The target is a NimC/NimA family protein from Absicoccus porci.

Target sequence: MGELYNFLKDAGVWFLATDEDGQPHVRPIGTELIYNDKLYFQTGLKKKMAQQLLKNPKIEITAVKGDRWVRVQAEAVHDPDEDVQGTMLDAFPELKEMYAVGDGNTACFYLKNAIATFCSFTESPYTVKF

Starting minibinder: SFEERAQKLIGKLEKRIAKAEKQLAKVIAEARAQGATPKIRAKYNKVLQEYRRLFGLRASAVYSD

The two are predicted to dock like this:
Amino acid sequence: MGELYNFLKDAGVWFLATDEDGQPHVRPIGTELIYNDKLYFQTGLKKKMAQQLLKNPKIEITAVKGDRWVRVQAEAVHDPDEDVQGTMLDAFPELKEMYAVGDGNTACFYLKNAIATFCSFTESPYTVKF
Amino acid sequence: SFEERAQKLIGKLEKRIAKAEKQLAKVIAEARAQGATPKIRAKYNKVLQEYRRLFGLRASAVYSD
Repeated sequence: MGELYNFLKDAGVWFLATDEDGQPHVRPIGTELIYNDKLYFQTGLKKKMAQQLLKNPKIEITAVKGDRWVRVQAEAVHDPDEDVQGTMLDAFPELKEMYAVGDGNTACFYLKNAIATFCSFTESPYTVKF
Repeated sequence: SFEERAQKLIGKLEKRIAKAEKQLAKVIAEARAQGATPKIRAKYNKVLQEYRRLFGLRASAVYSD
């Protein structure tokens, strides 16, 4: 999972696809954190994305860094632990303008059963699972 | 309100994004004048990474989805 975390962090922005009753939705995400041996991202429970994830946790992620890209299939699991909320907001302090620990909206999700495939134009793809 | 706090953050991020865009343009001009040396490529990549980070945070503040 460290390789995926570093790839997403270095890309700076990455894209998360969700399902809504068979319709894919995709949006940019700018947060990532390793906490307690899990890879988290942050959103708000008030967003449609969070409600979609609570109904169907299946996701796909992609990100681009130079002439490399990653594709990830996983499940996104909501974790209401306030310690991870605090760690996330400390890692992305700009978000403290609109999110706070325990505000009922700040939501951290971790990746479960993740399959990450790292691709490039110059080398064979390889897969990491966690 | 949450919306007012989001708009304040968006404003701050947009100023920082605009600064990063200007820096990218300067590095591109430097590359055109001197060639894309390893030093110039590293400078470009550093500014690009910060630009993308700020874009991702702005997206977190803007999109309802």

Every structure and binding outcome here is a computed prediction, and none comes from an experiment.

## Round 1: F2H

We begin with F2H, which is predicted to be tolerated, with no real gain or loss. In the binder's first helix, F2 rests against the target's M98 and Y99. Histidine keeps M98 but lets go of Y99, which suggests that the Y99 contact is not essential by itself. The starting design remains the parent, the best design so far and the one we mutate next.

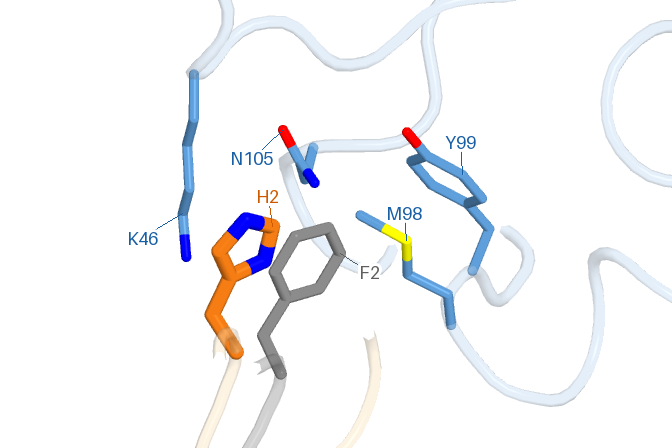
F2H beside the target's M98 and Y99, with the old side chain in gray, the new one in orange and target residues in blue. Throughout, dashed lines are the polar contacts of just the one model drawn; the description keeps to bonds found in a majority of the models.

## Round 2: R53Y

R53Y, in the second helix, is predicted to be advantageous. The arginine forms a salt bridge with the target's E94. Tyrosine hydrogen bonds to that same glutamate and also lies against both it and F92. The likely benefit is a ring that covers nonpolar surface while keeping a polar link. R53Y is carried forward.

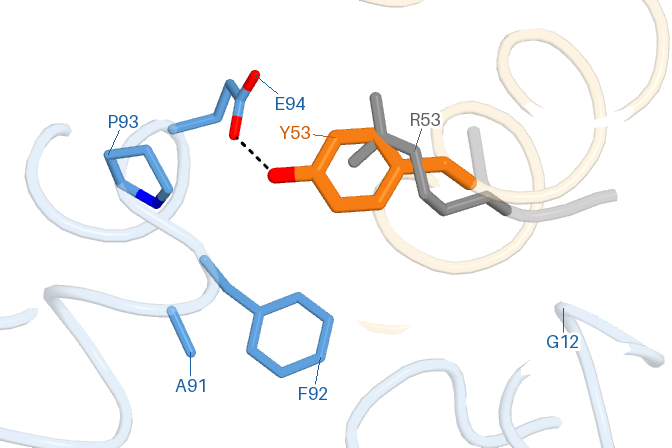
R53Y with the target's F92, P93 and E94.

## Round 3: K8R+S60A+S64G

The combination K8R+S60A+S64G is predicted to be advantageous, and it becomes the parent. Arginine at position 8 preserves the lysine's packing and salt bridge with target E97. In the second helix, position 60 trades a backbone hydrogen bond to target K47 for nonpolar contact with I29, a natural partner for alanine. Position 64, in the tail, only grazes the target before and after. We cannot assign the gain to any one mutation.

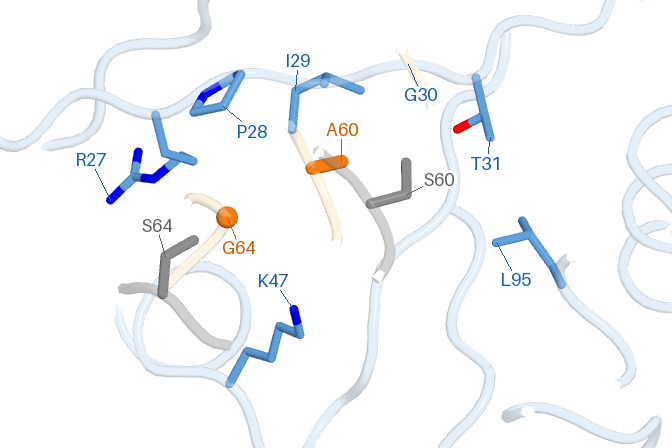
S60A and S64G near the target's R27, P28, I29 and K47.

## Round 4: F2M+R16E+G64Y

F2M+R16E+G64Y is predicted to be severely damaging. Methionine keeps the target's M98 but exchanges Y99 for K46, and the new tail tyrosine finds no lasting partner. Reversing the charge at position 16 removes a salt bridge to target E94, and the binder's R8 also loses its hold on E97. A glutamate plausibly suits this acidic stretch poorly, though it is not tested alone.

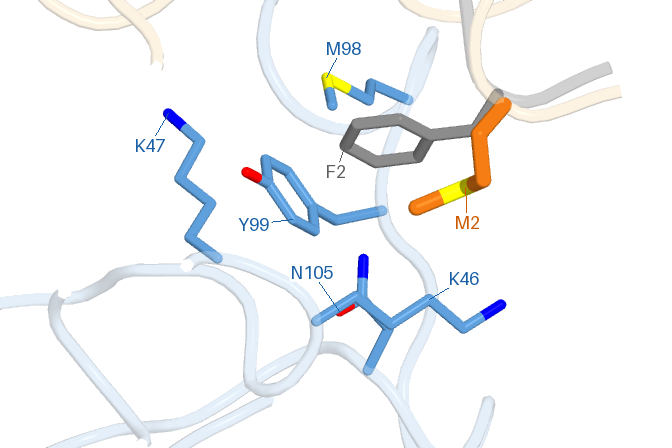
F2M with the target's K46, M98 and Y99.

## Round 5: K19V

K19V is predicted to be tolerated, leaving things essentially level. Neither lysine nor valine at this first-helix position makes a persistent contact with the target, which probably explains the indifference. We keep the parent.

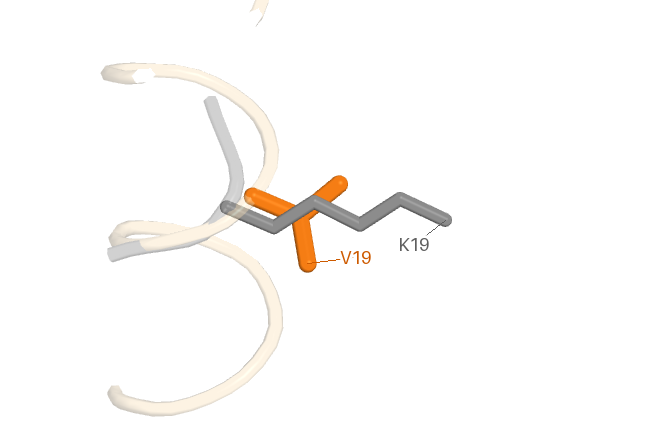
K19V, with no target residue near enough to be drawn.

## Round 6: A6Q+A60L+Y63S

Together, A6Q+A60L+Y63S are predicted to be highly damaging. Glutamine at position 6 touches target M98 just as alanine does. Leucine at 60 leaves the target's I29 for L95, and serine at 63 gives up the tyrosine's contact with P28. Both positions gain backbone hydrogen bonds to target K47, but these may be poor compensation for packing against the P28 and I29 strand.

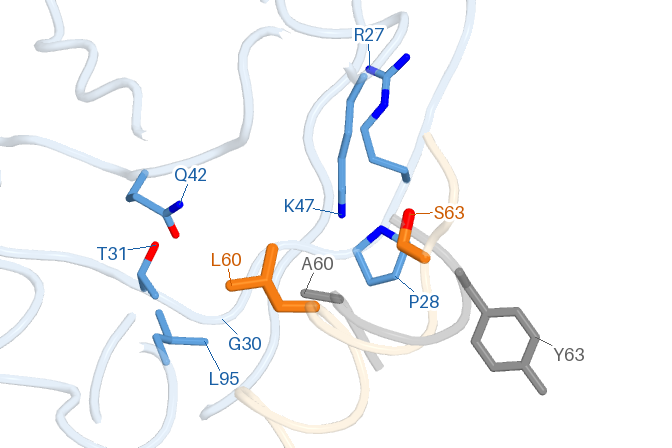
A60L and Y63S among the target's P28, K47 and L95.

## Round 7: Y63F

Next is Y63F, which is predicted to be severely damaging. The tyrosine sits against target P28, whereas phenylalanine merely brushes K47. Contacts shift elsewhere too: the binder's A60 leaves I29, while its R5 and R52 gain hydrogen bonds to the target backbone. Only a hydroxyl has been removed, so that group seems to matter, but it has no identified hydrogen bond in the parent, and the contacts do not fully explain the loss.

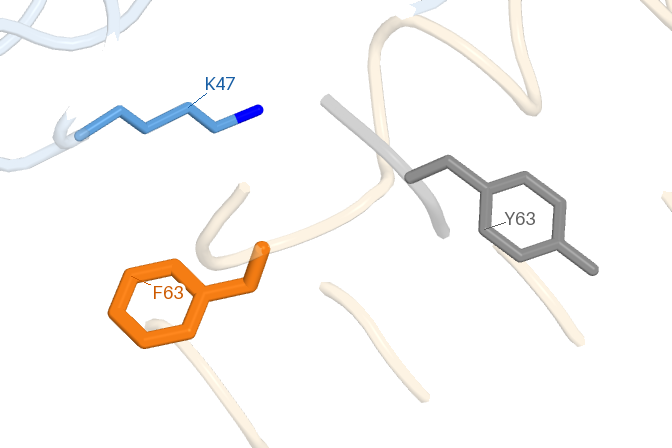
Y63F near the target's K47, with the old binder superimposed on the new pose.

## Round 8: L9F+Y53W+Y63W

L9F+Y53W+Y63W is predicted to be strongly damaging. Phenylalanine at 9 retains the leucine's target partners, E94, E97 and M98. Tryptophan at 53 keeps target F92 but loses the packing and hydrogen bond with E94, and tryptophan at 63 comes away from P28. Larger rings may simply not fit where the tyrosines do, although their separate effects are unknown.

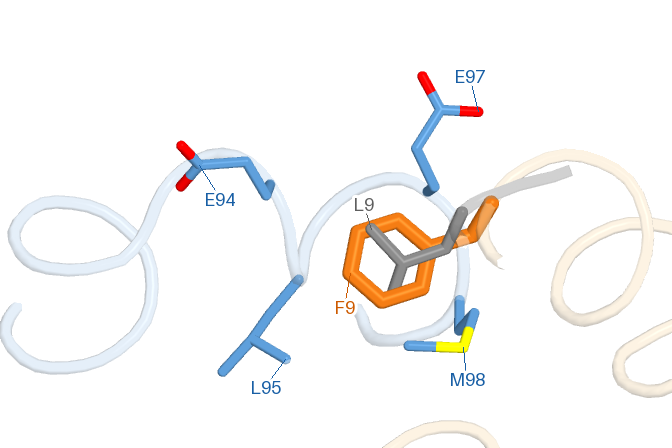
L9F against the target's E94, L95, E97 and M98.

## Round 9: F2L+L9K+R16A

With F2L+L9K+R16A, the predicted effect is severely damaging, and the binder can no longer be placed reliably. In the parent, these first-helix residues cover the target from E94 to Y99. Putting a charge where L9 meets target M98, while removing the arginine that pairs with E94, could undermine that whole face, but we have no new contacts to check.

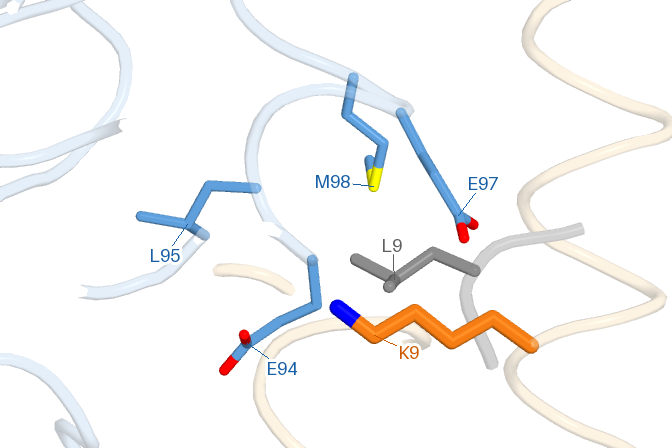
L9K and the target's E94, L95, E97 and M98.

## Round 10: R8K+A60P+G64D

R8K+A60P+G64D is predicted to be very damaging, yet the contacts offer little explanation. Lysine still pairs with target E97, proline still meets I29 and adds a backbone hydrogen bond to K47, and aspartate only skims K47 and K48. Backbone strain is one possibility, since proline lacks the amide hydrogen a helix uses, and replacing glycine restricts the tail.

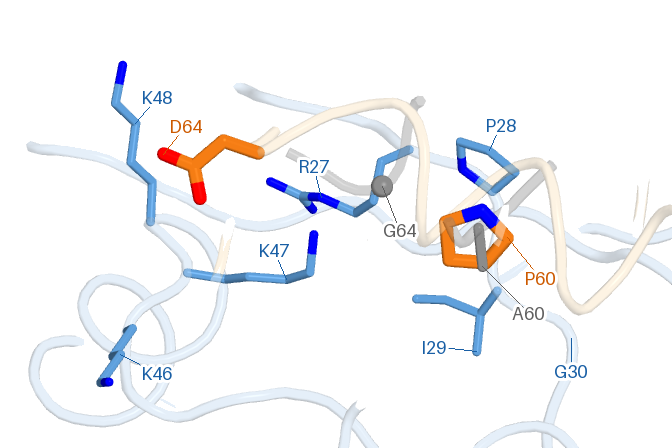
A60P and G64D near the target's I29, K47 and K48.

## Round 11: L13N+R52Y+D65K

The set L13N+R52Y+D65K is predicted to be severely damaging, leaving no dependable bound arrangement. In the parent, L13 leans on target E94, and R52 lies loosely beside the target's D10 to G12. The binder's terminal D65 forms a salt bridge with R27, nestles against K48 and M49, and hydrogen bonds to the M49 backbone. A lysine would probably be repelled by this basic site, though the other mutations may contribute.

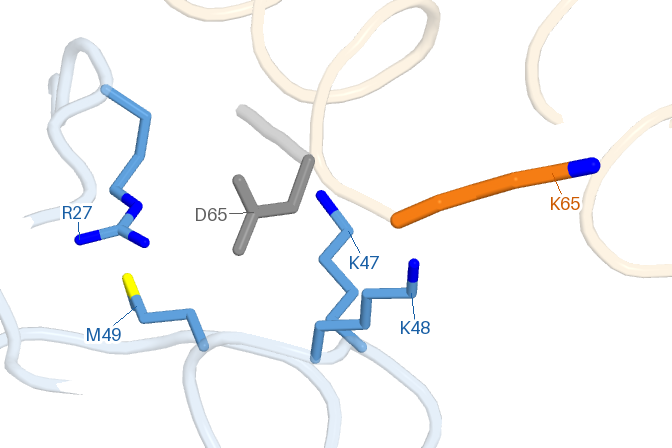
D65K with the target's R27, K47, K48 and M49.

## Round 12: K12Y+A59V+D65Y

K12Y+A59V+D65Y is also predicted to be highly damaging, with the binder's position left uncertain. The tyrosines remove the charged side chains that pair with the target's E97 and R27, and valine adds a branched group where A59 fits against target P28. Lost charge pairing, crowding or both could be responsible.

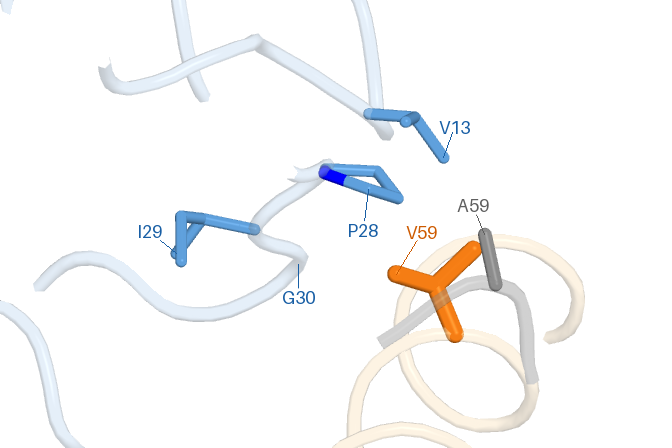
A59V beside the target's V13, P28, I29 and G30.

## Round 13: R16K+R52T+G56S

For R16K+R52T+G56S, the prediction is a strongly damaging change. Lysine maintains the salt bridge to target E94, and position 52 remains peripheral. Serine at 56 engages target V13 and hydrogen bonds to the G30 backbone, where glycine makes only glancing contact. However, its binder neighbors F55 and L57 lose V13 and E94 respectively. Even a small side chain here may nudge the second helix out of place.

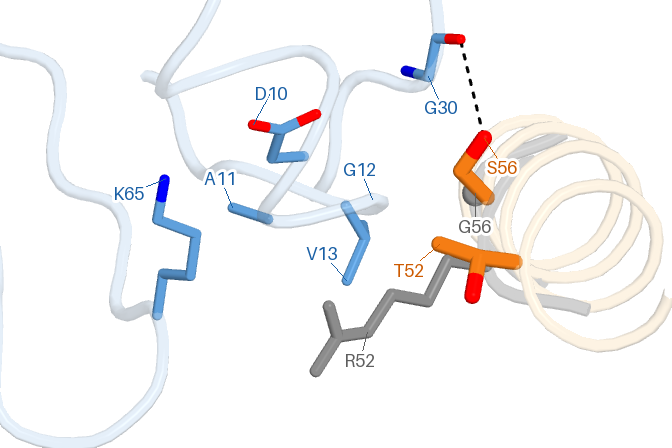
G56S and R52T near the target's D10, G12, V13 and G30.

## Round 14: F2L+A6V+Q49Y

F2L+A6V+Q49Y is predicted to be damaging, though less drastically. Leucine at 2 loses the phenylalanine's close fit with target M98 and Y99, while valine at 6 keeps M98. Tyrosine at 49 gains contact with the target's K9, but the binder's R5 and R8 no longer press against E97. A looser first helix may outweigh the addition on the second.

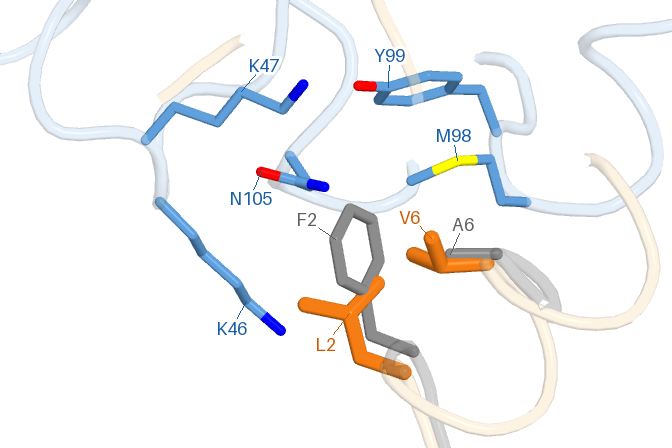
F2L and A6V with the target's K46, M98 and Y99.

## Round 15: G56P

On its own, G56P is predicted to be severely damaging. Proline makes closer contact than glycine with the target's G12, V13 and G30, but farther along the binder, A60 and Y63 come off I29 and P28. Proline may distort the helix, and taken with the serine in round 13, this suggests that position 56 has little room for a side chain.

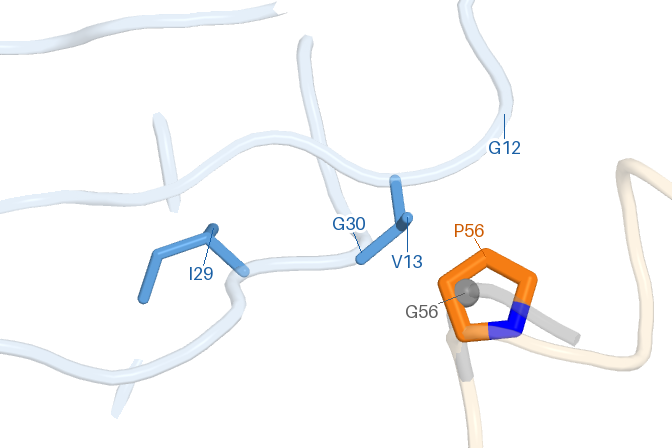
G56P among the target's G12, V13, I29 and G30.

## Round 16: R5L+A6M+R52A

R5L+A6M+R52A is predicted to be damaging. Positions 5 and 6 both still reach target M98, and alanine at 52 stays as marginal as the arginine. What disappears is the packing of binder positions 5 and 8 against E97, and of F2 against Y99. Adding hydrophobic bulk at this end of the helix apparently does not make up for that.

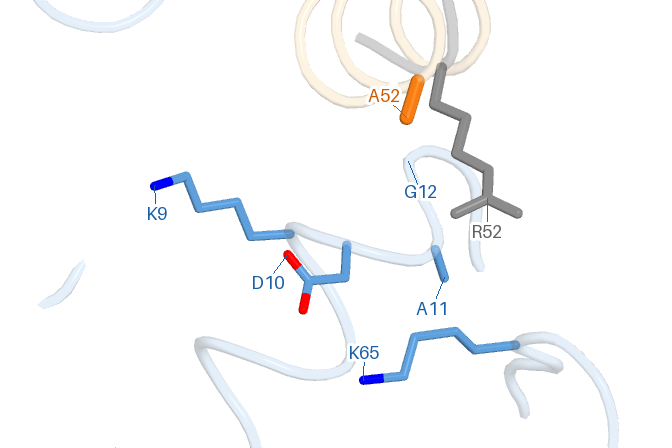
R52A near the target's K9, D10, A11 and G12.

## Round 17: L9I+R52L+G56R

The mutations L9I+R52L+G56R are predicted to be severely damaging, and no credible placement emerges. Isoleucine reshapes a side chain that sits among the target's E94, E97 and M98, while leucine replaces the lightly engaged R52. Arginine at 56, facing target V13 and G30, is a natural suspect for crowding, but this round does not isolate it.

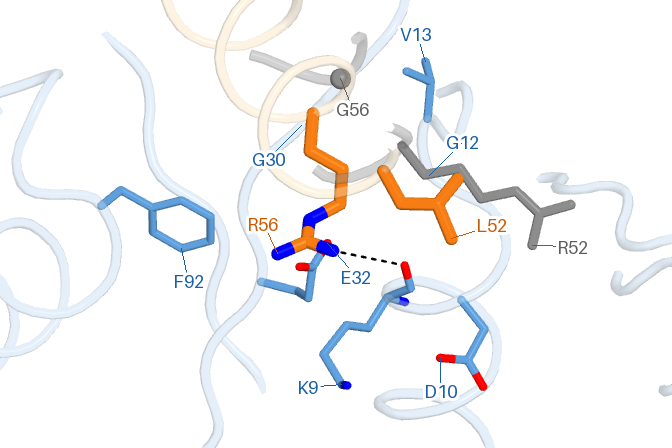
G56R and R52L with the target's D10, G12, V13 and G30.

## Round 18: V47L+R58W+A61L

V47L+R58W+A61L is predicted to be advantageous, and it replaces the parent we have held since round 3. All three lie in the second helix, and none of the old residues steadily touches the target. Leucine at 61 now reaches target M98, while positions 47 and 58 remain out of contact. The binder's L9 also regains L95 and its R5 hydrogen bonds to the E97 backbone, although its R8 and L13 lose some packing. Better burial of M98 is a plausible cause, but L47 and W58 could help through the binder's own fold.

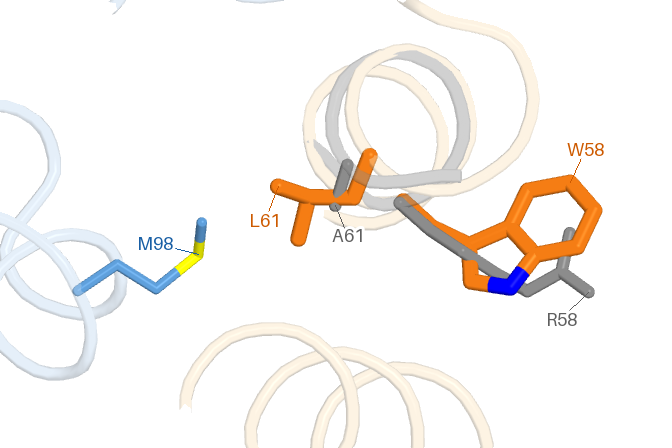
A61L and R58W with the target's M98.

## Round 19: R8K

R8K is predicted to be tolerated, with no clear difference from the parent, so we keep arginine. Lysine holds the same salt bridge to target E97 and adds some packing against it. Either positive side chain appears to serve, which suggests that positions 60 and 64 matter more to the outcomes of rounds 3 and 10.

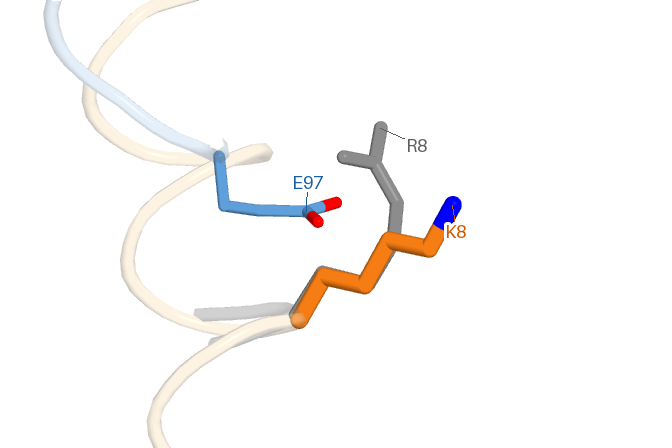
R8K beside the target's E97.

## What this target wants

The best design overall comes from round 18 and carries K8R+V47L+R53Y+R58W+S60A+A61L+S64G. It is predicted to be a large improvement on the start, with a confidently modelled interface.

Final sequence: SFEERAQRLIGKLEKRIAKAEKQLAKVIAEARAQGATPKIRAKYNKLLQEYRYLFGLWAALVYGD

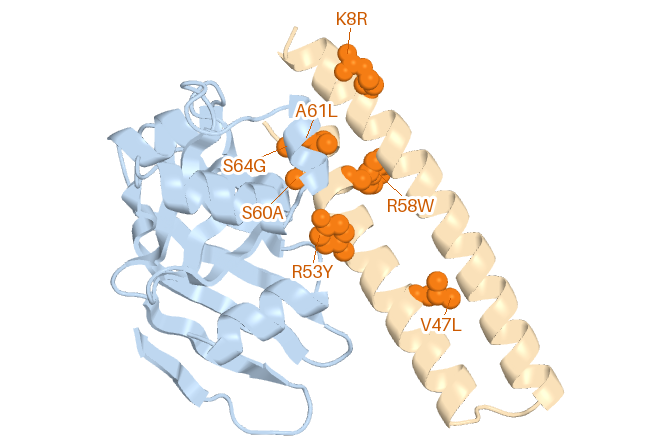
The whole final complex, with the target in pale blue, the binder in pale orange and side chains that differ from the start as orange spheres.

Around the target's F92 to Y99, the predictions favor nonpolar packing bordered by positive charge. The binder's F2, A6, L9 and L61 gather around M98, and its L57 covers F92, E94 and L95. Binder residues R5, R8, K12 and R16 engage E97 or E94, with lysine acceptable at 8, as histidine is at 2. Tyrosine at 53 is the one improvement traced to a single mutation, combining contact with target F92 and a hydrogen bond to E94.

Along the target's V13 and P28 to G30, the predictions favor small binder residues flanked by aromatic ones: glycine at 56 and alanine at 59 and 60, between F55 and Y63. At the tail they favor an acidic D65 facing target R27 and K48.

The clearest things to avoid are proline at 56 and phenylalanine at 63, each predicted to be severely damaging alone. With less certainty, because the mutations come in groups, the predictions also argue against bulk at 56, 59 and 60, a charge at 9, and charge reversal at 16 or 65.